Side-chain swaps in a minibinder against a Herbiconiux ricin B lectin domain protein

This site asks a binder to cover nonpolar side chains on a set of β-strands while also satisfying the arginines, histidine and small polar groups around them. The target is a ricin B lectin domain-containing protein from Herbiconiux, possibly a single domain of it, and the binder is a 74-residue minibinder. All structures and outcomes here are computed, so each verdict reflects a predicted interface and not a measured affinity.

Target sequence: MSQLTSLDRLPWRHGDRTHYEHGGQRYFLAASNGTTWVLGDGDTGRTLAILRVDENQGTQHWTLRGPAHDLSGESWLLLLAAV

Starting binder sequence: SLRRRRRQAAFAVVLRHHLAFTEMSSEEDEEFDRLFDRFMDAYDDDDISDEEFDRAFADYVRYWKRRMAELAAA

Predicted structure:
């Protein structure tokens, strides 16, 4: 199981998953399309949040939205680290 | 508030449904993605009416049910 900080990229094909650990917890990211990922609990499969990107003129704006999450920024890695 | 809790509950449903579709379907579905984006816009809109929010949610769920039934029958 890779640590979050070891991830080079997000899964990119519809239905592909990547699994990682962070802060003693296991997670997965499932790619829905090129701008949308579902974040889930790696042990239970419970959905936690949606990760999305909006790119305008080369600048990426990321959001992580869920019942317990409301984060935004320019780095998907930093958003996931804050979970 | 009751309004906020109801909308958060709808969001939790949408998250579970979106994951289930991603697992069941081998392909992206453009109309499904449009309905998802419309729901997320509705969820993020602090000024949206309950009627418009409920419609965005209902349209997403209706499409999801139809597609999942089609995929299960394939």
């Amino acid at each position: 199981m890779s640590q979050l900080t070891s991830l080079d990229r997000l899964p990119w094909r519809h239905g592909d998953r990547t699994h990682y650990e962070h802060g003693g917890q296991r997670y997965f990211l499932a790619a829905s399309n090129g701008t949308t990922w579902v974040l889930g609990d790696g042990d239970t499969g419970r959905t936690l949040a949606i990760l999305r990107v909006d790119e305008n003129q080369g600048t990426q704006h990321w959001t992580l939205r869920g019942p317990a999450h409301d984060l935004s920024g320019e780095s998907w890695l930093l958003l996931l680290a804050a979970v | 508030s009751l309004r906020r809790r109801r909308r958060q509950a709808a969001f939790a449903v949408v998250l579970r449904h979106h994951l289930a579709f991603t697992e069941m379907s081998s392909e992206e579905d453009e109309e499904f993605d449009r309905l998802f984006d419309r729901f997320m816009d509705a969820y993020d809109d602090d000024d949206i009416s309950d009627e418009e929010f409920d419609r965005a949610f209902a349209d997403y769920v209706r499409y999801w049910k139809r597609r999942m039934a089609e995929l299960a029958a394939a």

The binder meets the target with two helices and the loop between them. Helix 1 brings mostly nonpolar side chains, the loop lies against target H14, and helix 2 reaches target I50, R52 and R65. Each step makes one swap in the running best, which is initially the starting design.

The first step is R16T in helix 1, where the binder's arginine only grazes target T47. The swap is predicted to be harmful and is dropped. Threonine hydrogen-bonds to T47, and the backbone of binder T22 gains a bond to target H14. These gains do not explain the result, but threonine's β-branched side chain may sit poorly in the helix.

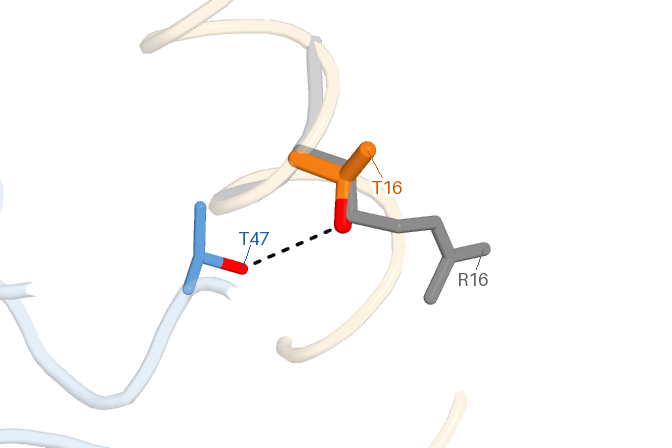
R16T beside target T47, with the old side chain in gray, the new one in orange and the target in blue. Each close-up shows one of several predicted models, with close polar atoms joined by dashes; only those that persist from model to model count as bonds in the text.

In the binder's loop, E27D shortens a residue whose backbone hydrogen-bonds to target H14. The change is computed to be neutral, and the running best stands. Aspartate keeps the bond, as is reasonable for a contact made by the main chain.

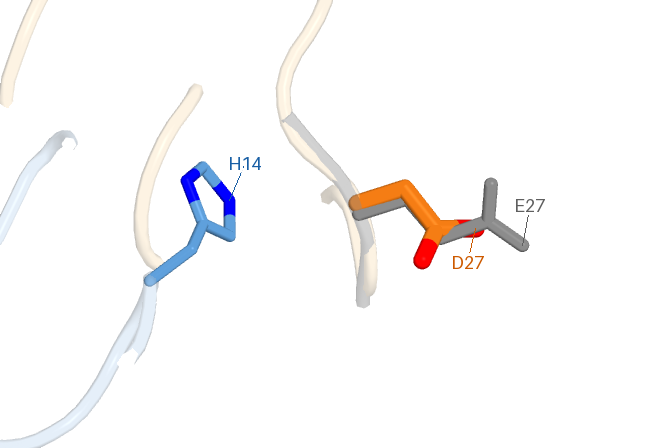
E27D with target H14.

Binder T22, late in helix 1, rests against target H14, and T22K puts a lysine there. This variant underperforms severely in silico and is discarded. It has no reliably predicted pose, so its contacts are unknown. A long, charged side chain may be hard to accommodate so close to the target.

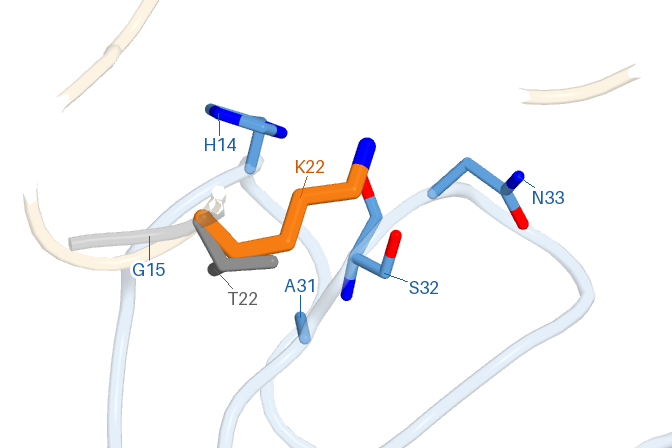
T22K laid onto the earlier design's pose, with target H14, G15, A31, S32 and N33.

E23Q removes the charge from a helix 1 glutamate that forms a salt bridge with target R17. The variant is predicted to bind worse, so glutamate stays. Glutamine still lies against R17 but cannot form the ion pair. Because the two side chains are similar in shape, charge is probably what matters.

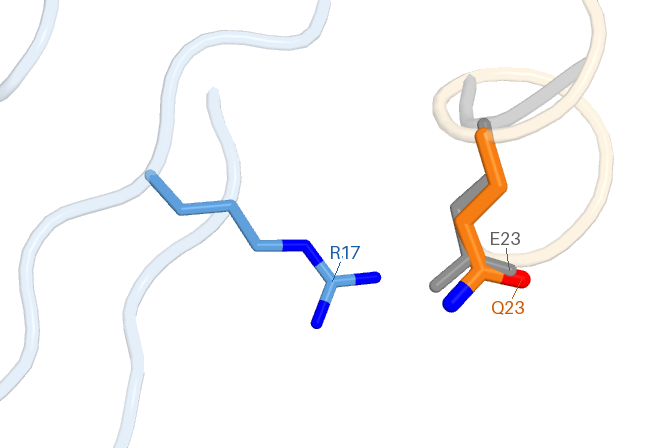
E23Q next to target R17.

The next step, S25N, enlarges a loop serine whose backbone bonds to target H14. It is computed to be strongly unfavorable and is not kept. The bond survives, but binder F21 loses target H14, binder E28 loses target N33, and binder F36 shifts from target T36 to R52. The larger residue may reshape the loop and disturb both helices.

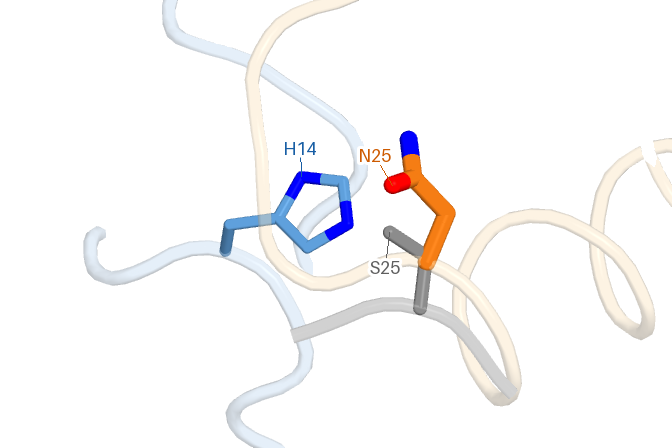
S25N with target H14.

F11Y adds a hydroxyl to a helix 1 ring that lies against target I50, R65, G66 and P67. The swap is predicted to destabilize the complex greatly and is set aside. No dependable binding arrangement emerges. One possibility is that the hydroxyl finds neither room nor a hydrogen-bond partner.

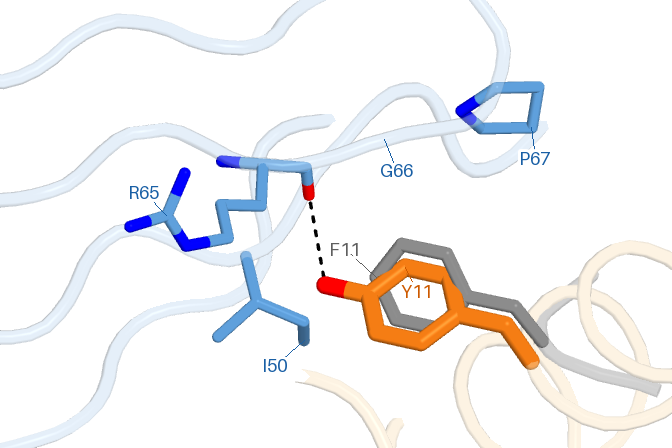
F11Y among target I50, R65, G66 and P67.

One helical turn along, binder L15 contacts target A49 and I50, and L15F makes it aromatic. Predicted binding is far worse, and leucine remains. The variant cannot be placed on the target with confidence, which suggests that a rigid ring is too bulky for the space leucine fills.

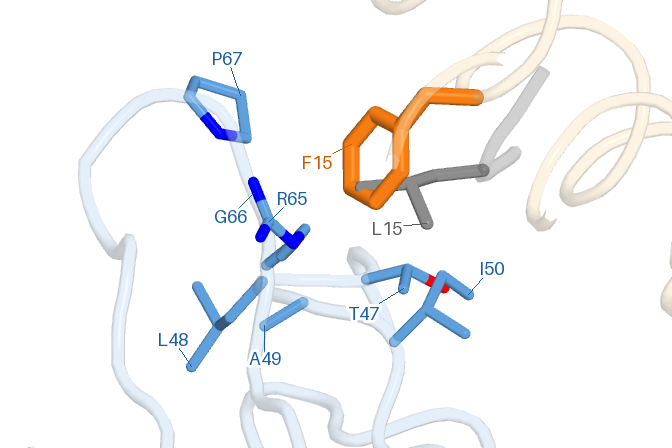
L15F with target T47 to I50 and R65 to P67.

E27N replaces the loop glutamate, bonded through its backbone to target H14, with an uncharged amide. The swap is predicted to be harmless but brings no gain, so E27 stays. The backbone bond again persists. Taken with E27D, this implies that neither the charge nor the full length of glutamate is needed.

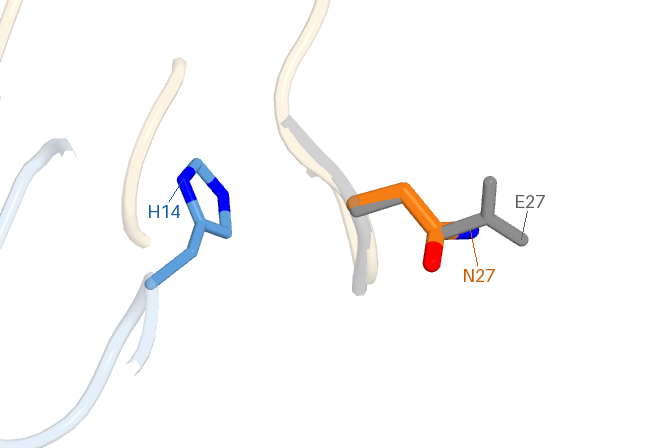
E27N beside target H14.

H18A removes the helix 1 imidazole that hydrogen-bonds to target S32. It is computed to be highly unfavorable, and histidine is retained. The pose becomes uncertain. Alanine's side chain cannot make that bond and fills much less space, and either loss could be responsible.

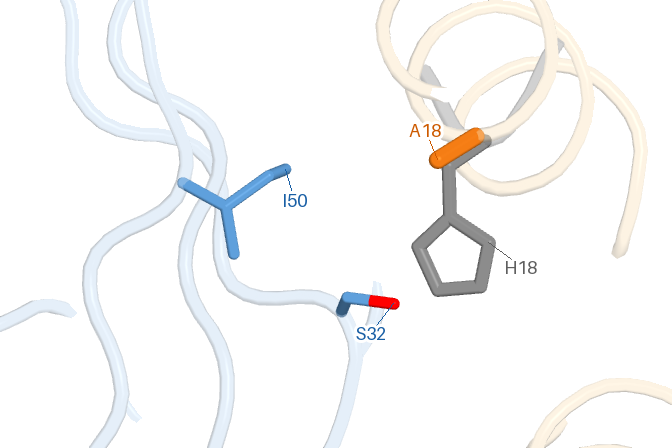
H18A with target S32 and I50.

R16Q exchanges the binder arginine that brushes target T47 for glutamine. The variant outperforms the starting design in silico and becomes the running best. Glutamine settles against T47, while binder F21 and F36 lose contact with target H14 and T36, respectively. Binder T22 gains a backbone bond to H14, but it also does so with R16T, so that bond alone is not the explanation. More plausibly, a mid-sized, unbranched side chain suits both the helix and T47.

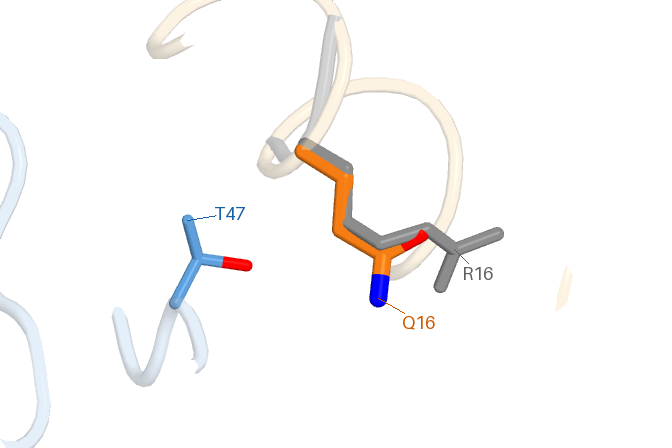
R16Q next to target T47.

Q16V then trades that glutamine, which rests on target T47, for valine. The swap is predicted to be harmful, and Q16 stays. Valine hardly reaches T47, and binder Q8 loses a hydrogen bond to the backbone of target P67, although binder L15 and F36 pick up target P67 and T36. As with threonine, a short, β-branched residue seems a poor match here.

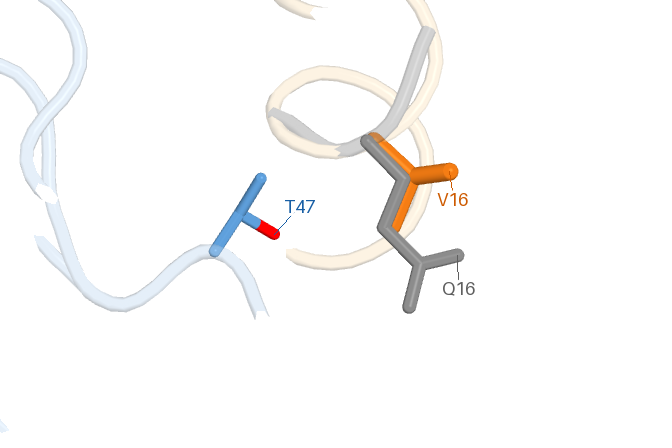
Q16V with target T47.

In helix 2, D33E lengthens an aspartate that hydrogen-bonds to target N33. The variant underperforms in silico and is dropped. Glutamate bonds to target S32 instead, and target R52 now contacts binder F36 in place of binder M40. The extra methylene probably carries the carboxylate past its better partner.

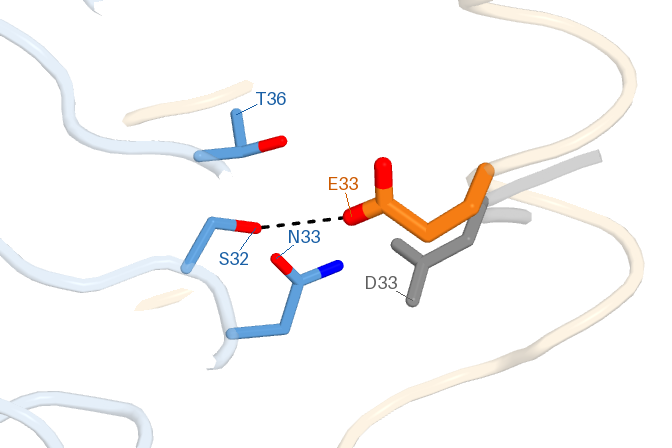
D33E with target S32, N33 and T36.

Q16Y puts an aromatic ring where the binder's glutamine meets target T47. This design is predicted to bind much worse, leaving the running best unchanged. Tyrosine makes only glancing contact with T47, and nothing else changes in the contacts. The ring may be too rigid to follow glutamine's path, but the size of the loss is unexplained.

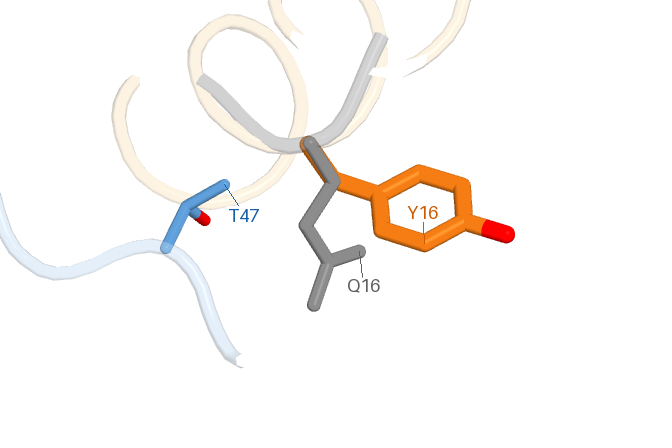
Q16Y beside target T47.

T22I replaces the binder threonine that touches target H14 and bonds to it through the backbone. The swap is predicted to stabilize the complex and joins Q16 in the running best. Isoleucine lacks that bond but lies against both H14 and target S32, while binder F11, L15 and F21 gain contact with target P67, T47 and H14, respectively. Given the lysine result, this spot appears to favor compact nonpolar bulk, which may seat helix 1 more closely.

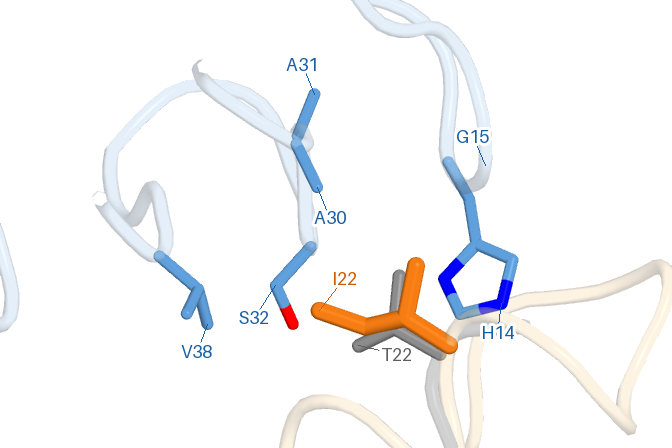
T22I among target H14, G15, A30, A31, S32 and V38.

Back in the loop, S25R puts a long cation in place of the serine whose main chain bonds to target H14. It is computed to be unfavorable, so serine remains. Arginine bonds to the backbone of target S32 instead, while binder F21 and E28 lose H14 and binder F36 loses target T36. The resemblance to S25N suggests that the loop needs a small residue here.

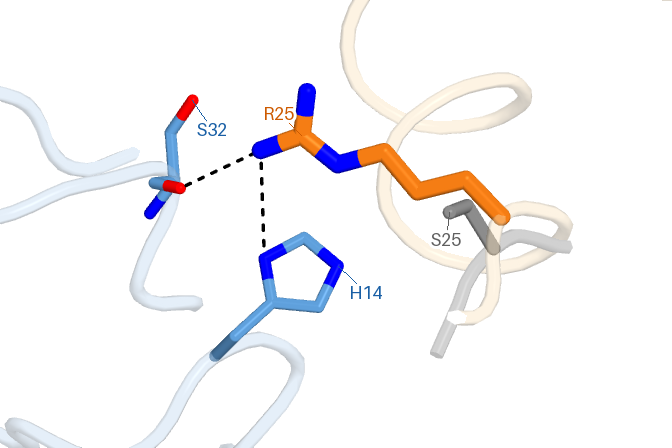
S25R with target H14 and S32.

D44E extends the helix 2 aspartate that pairs with target R65. Predicted binding is about the same, and the swap is not adopted. Glutamate lies along R65 and forms salt bridges with it and with target R52, and binder D41 also pairs with R52. Such added ion pairs may barely repay the cost of shedding water and fixing flexible side chains.

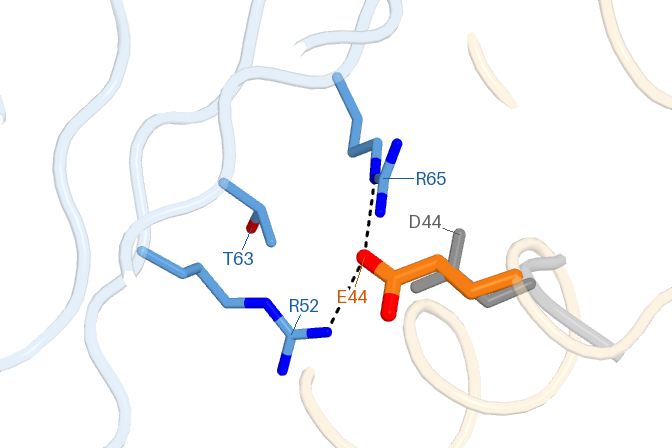
D44E with target R52, T63 and R65.

F11L puts a smaller, aliphatic residue where the binder's ring meets target I50, R65, G66 and P67. The swap is predicted to be helpful and is carried forward with Q16 and I22. Leucine touches only R65 and G66, but binder M40 gains contact with I50, and binder D41 and D44 form salt bridges with target R52. Less bulk may let helix 2 settle closer, which also fits the result for the larger tyrosine.

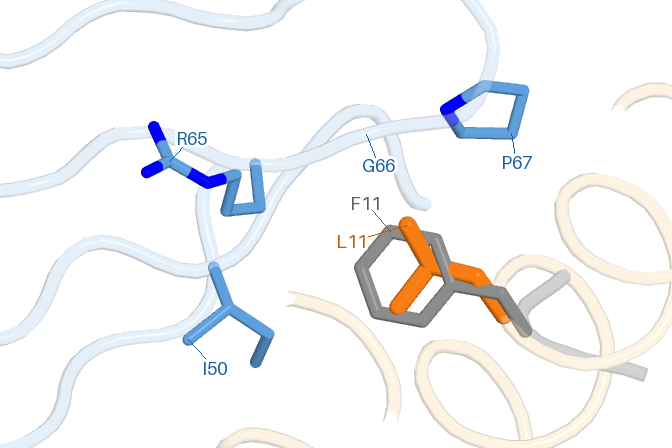
F11L among target I50, R65, G66 and P67.

D37R reverses the charge of a helix 2 residue that forms a salt bridge with target R52. It is computed to be neutral, and the running best keeps aspartate. Arginine only skims R52, binder D44 loses its bridge to R52 and binder M40 leaves target I50, while binder H18 gains target V38. Binder D41 still pairs with R52, which may make the D37 bridge dispensable.

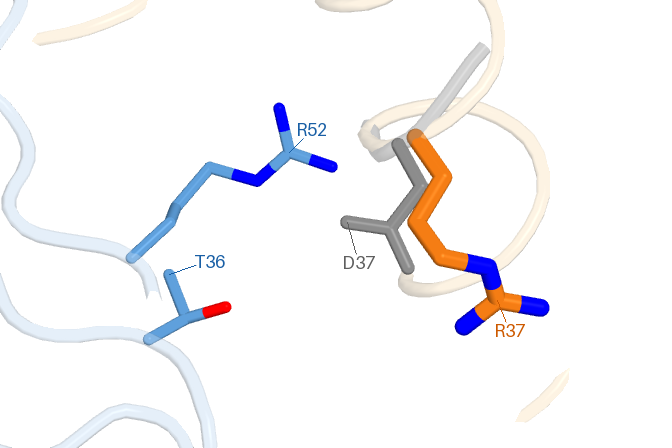
D37R with target T36 and R52.

The best design overall combines F11L, R16Q and T22I. It is predicted to bind far better than the start, and its interface is modelled with confidence.

Final binder sequence: SLRRRRRQAALAVVLQHHLAFIEMSSEEDEEFDRLFDRFMDAYDDDDISDEEFDRAFADYVRYWKRRMAELAAA

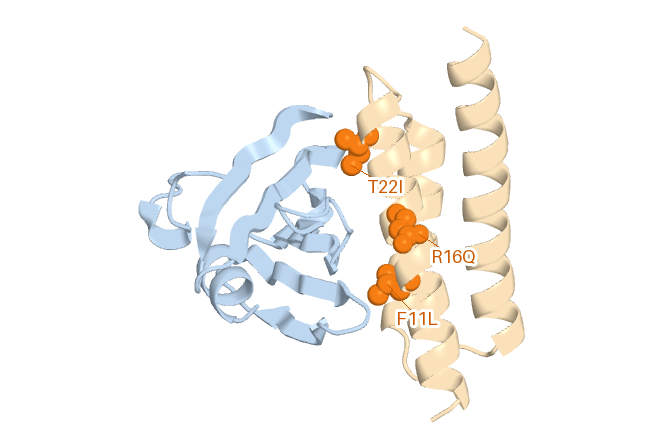
The final complex, with the target in pale blue, the binder in pale orange and the side chains changed by F11L, R16Q and T22I as orange spheres.

The predictions favor a binder whose first helix carries closely sized nonpolar side chains: leucine at 11 against target R65 and G66, leucine at 15 against target A49 and I50, and isoleucine at 22 against target H14 and S32. Around these, they favor glutamine at 16 on target T47, histidine at 18 for target S32, a negative charge at 23 for target R17, a small serine at 25 and the short reach of aspartate at 33 for target N33. Binder L19, F36 and M40 also cover the strands, though no step tests them.

Binder positions 27, 37 and 44 tolerate the swaps tried, and extra salt bridges alone bring no computed gain. The largest predicted losses, and so the main things to avoid, come from tyrosine at 11 or 16, phenylalanine at 15, alanine at 18, lysine at 22 and asparagine at 25.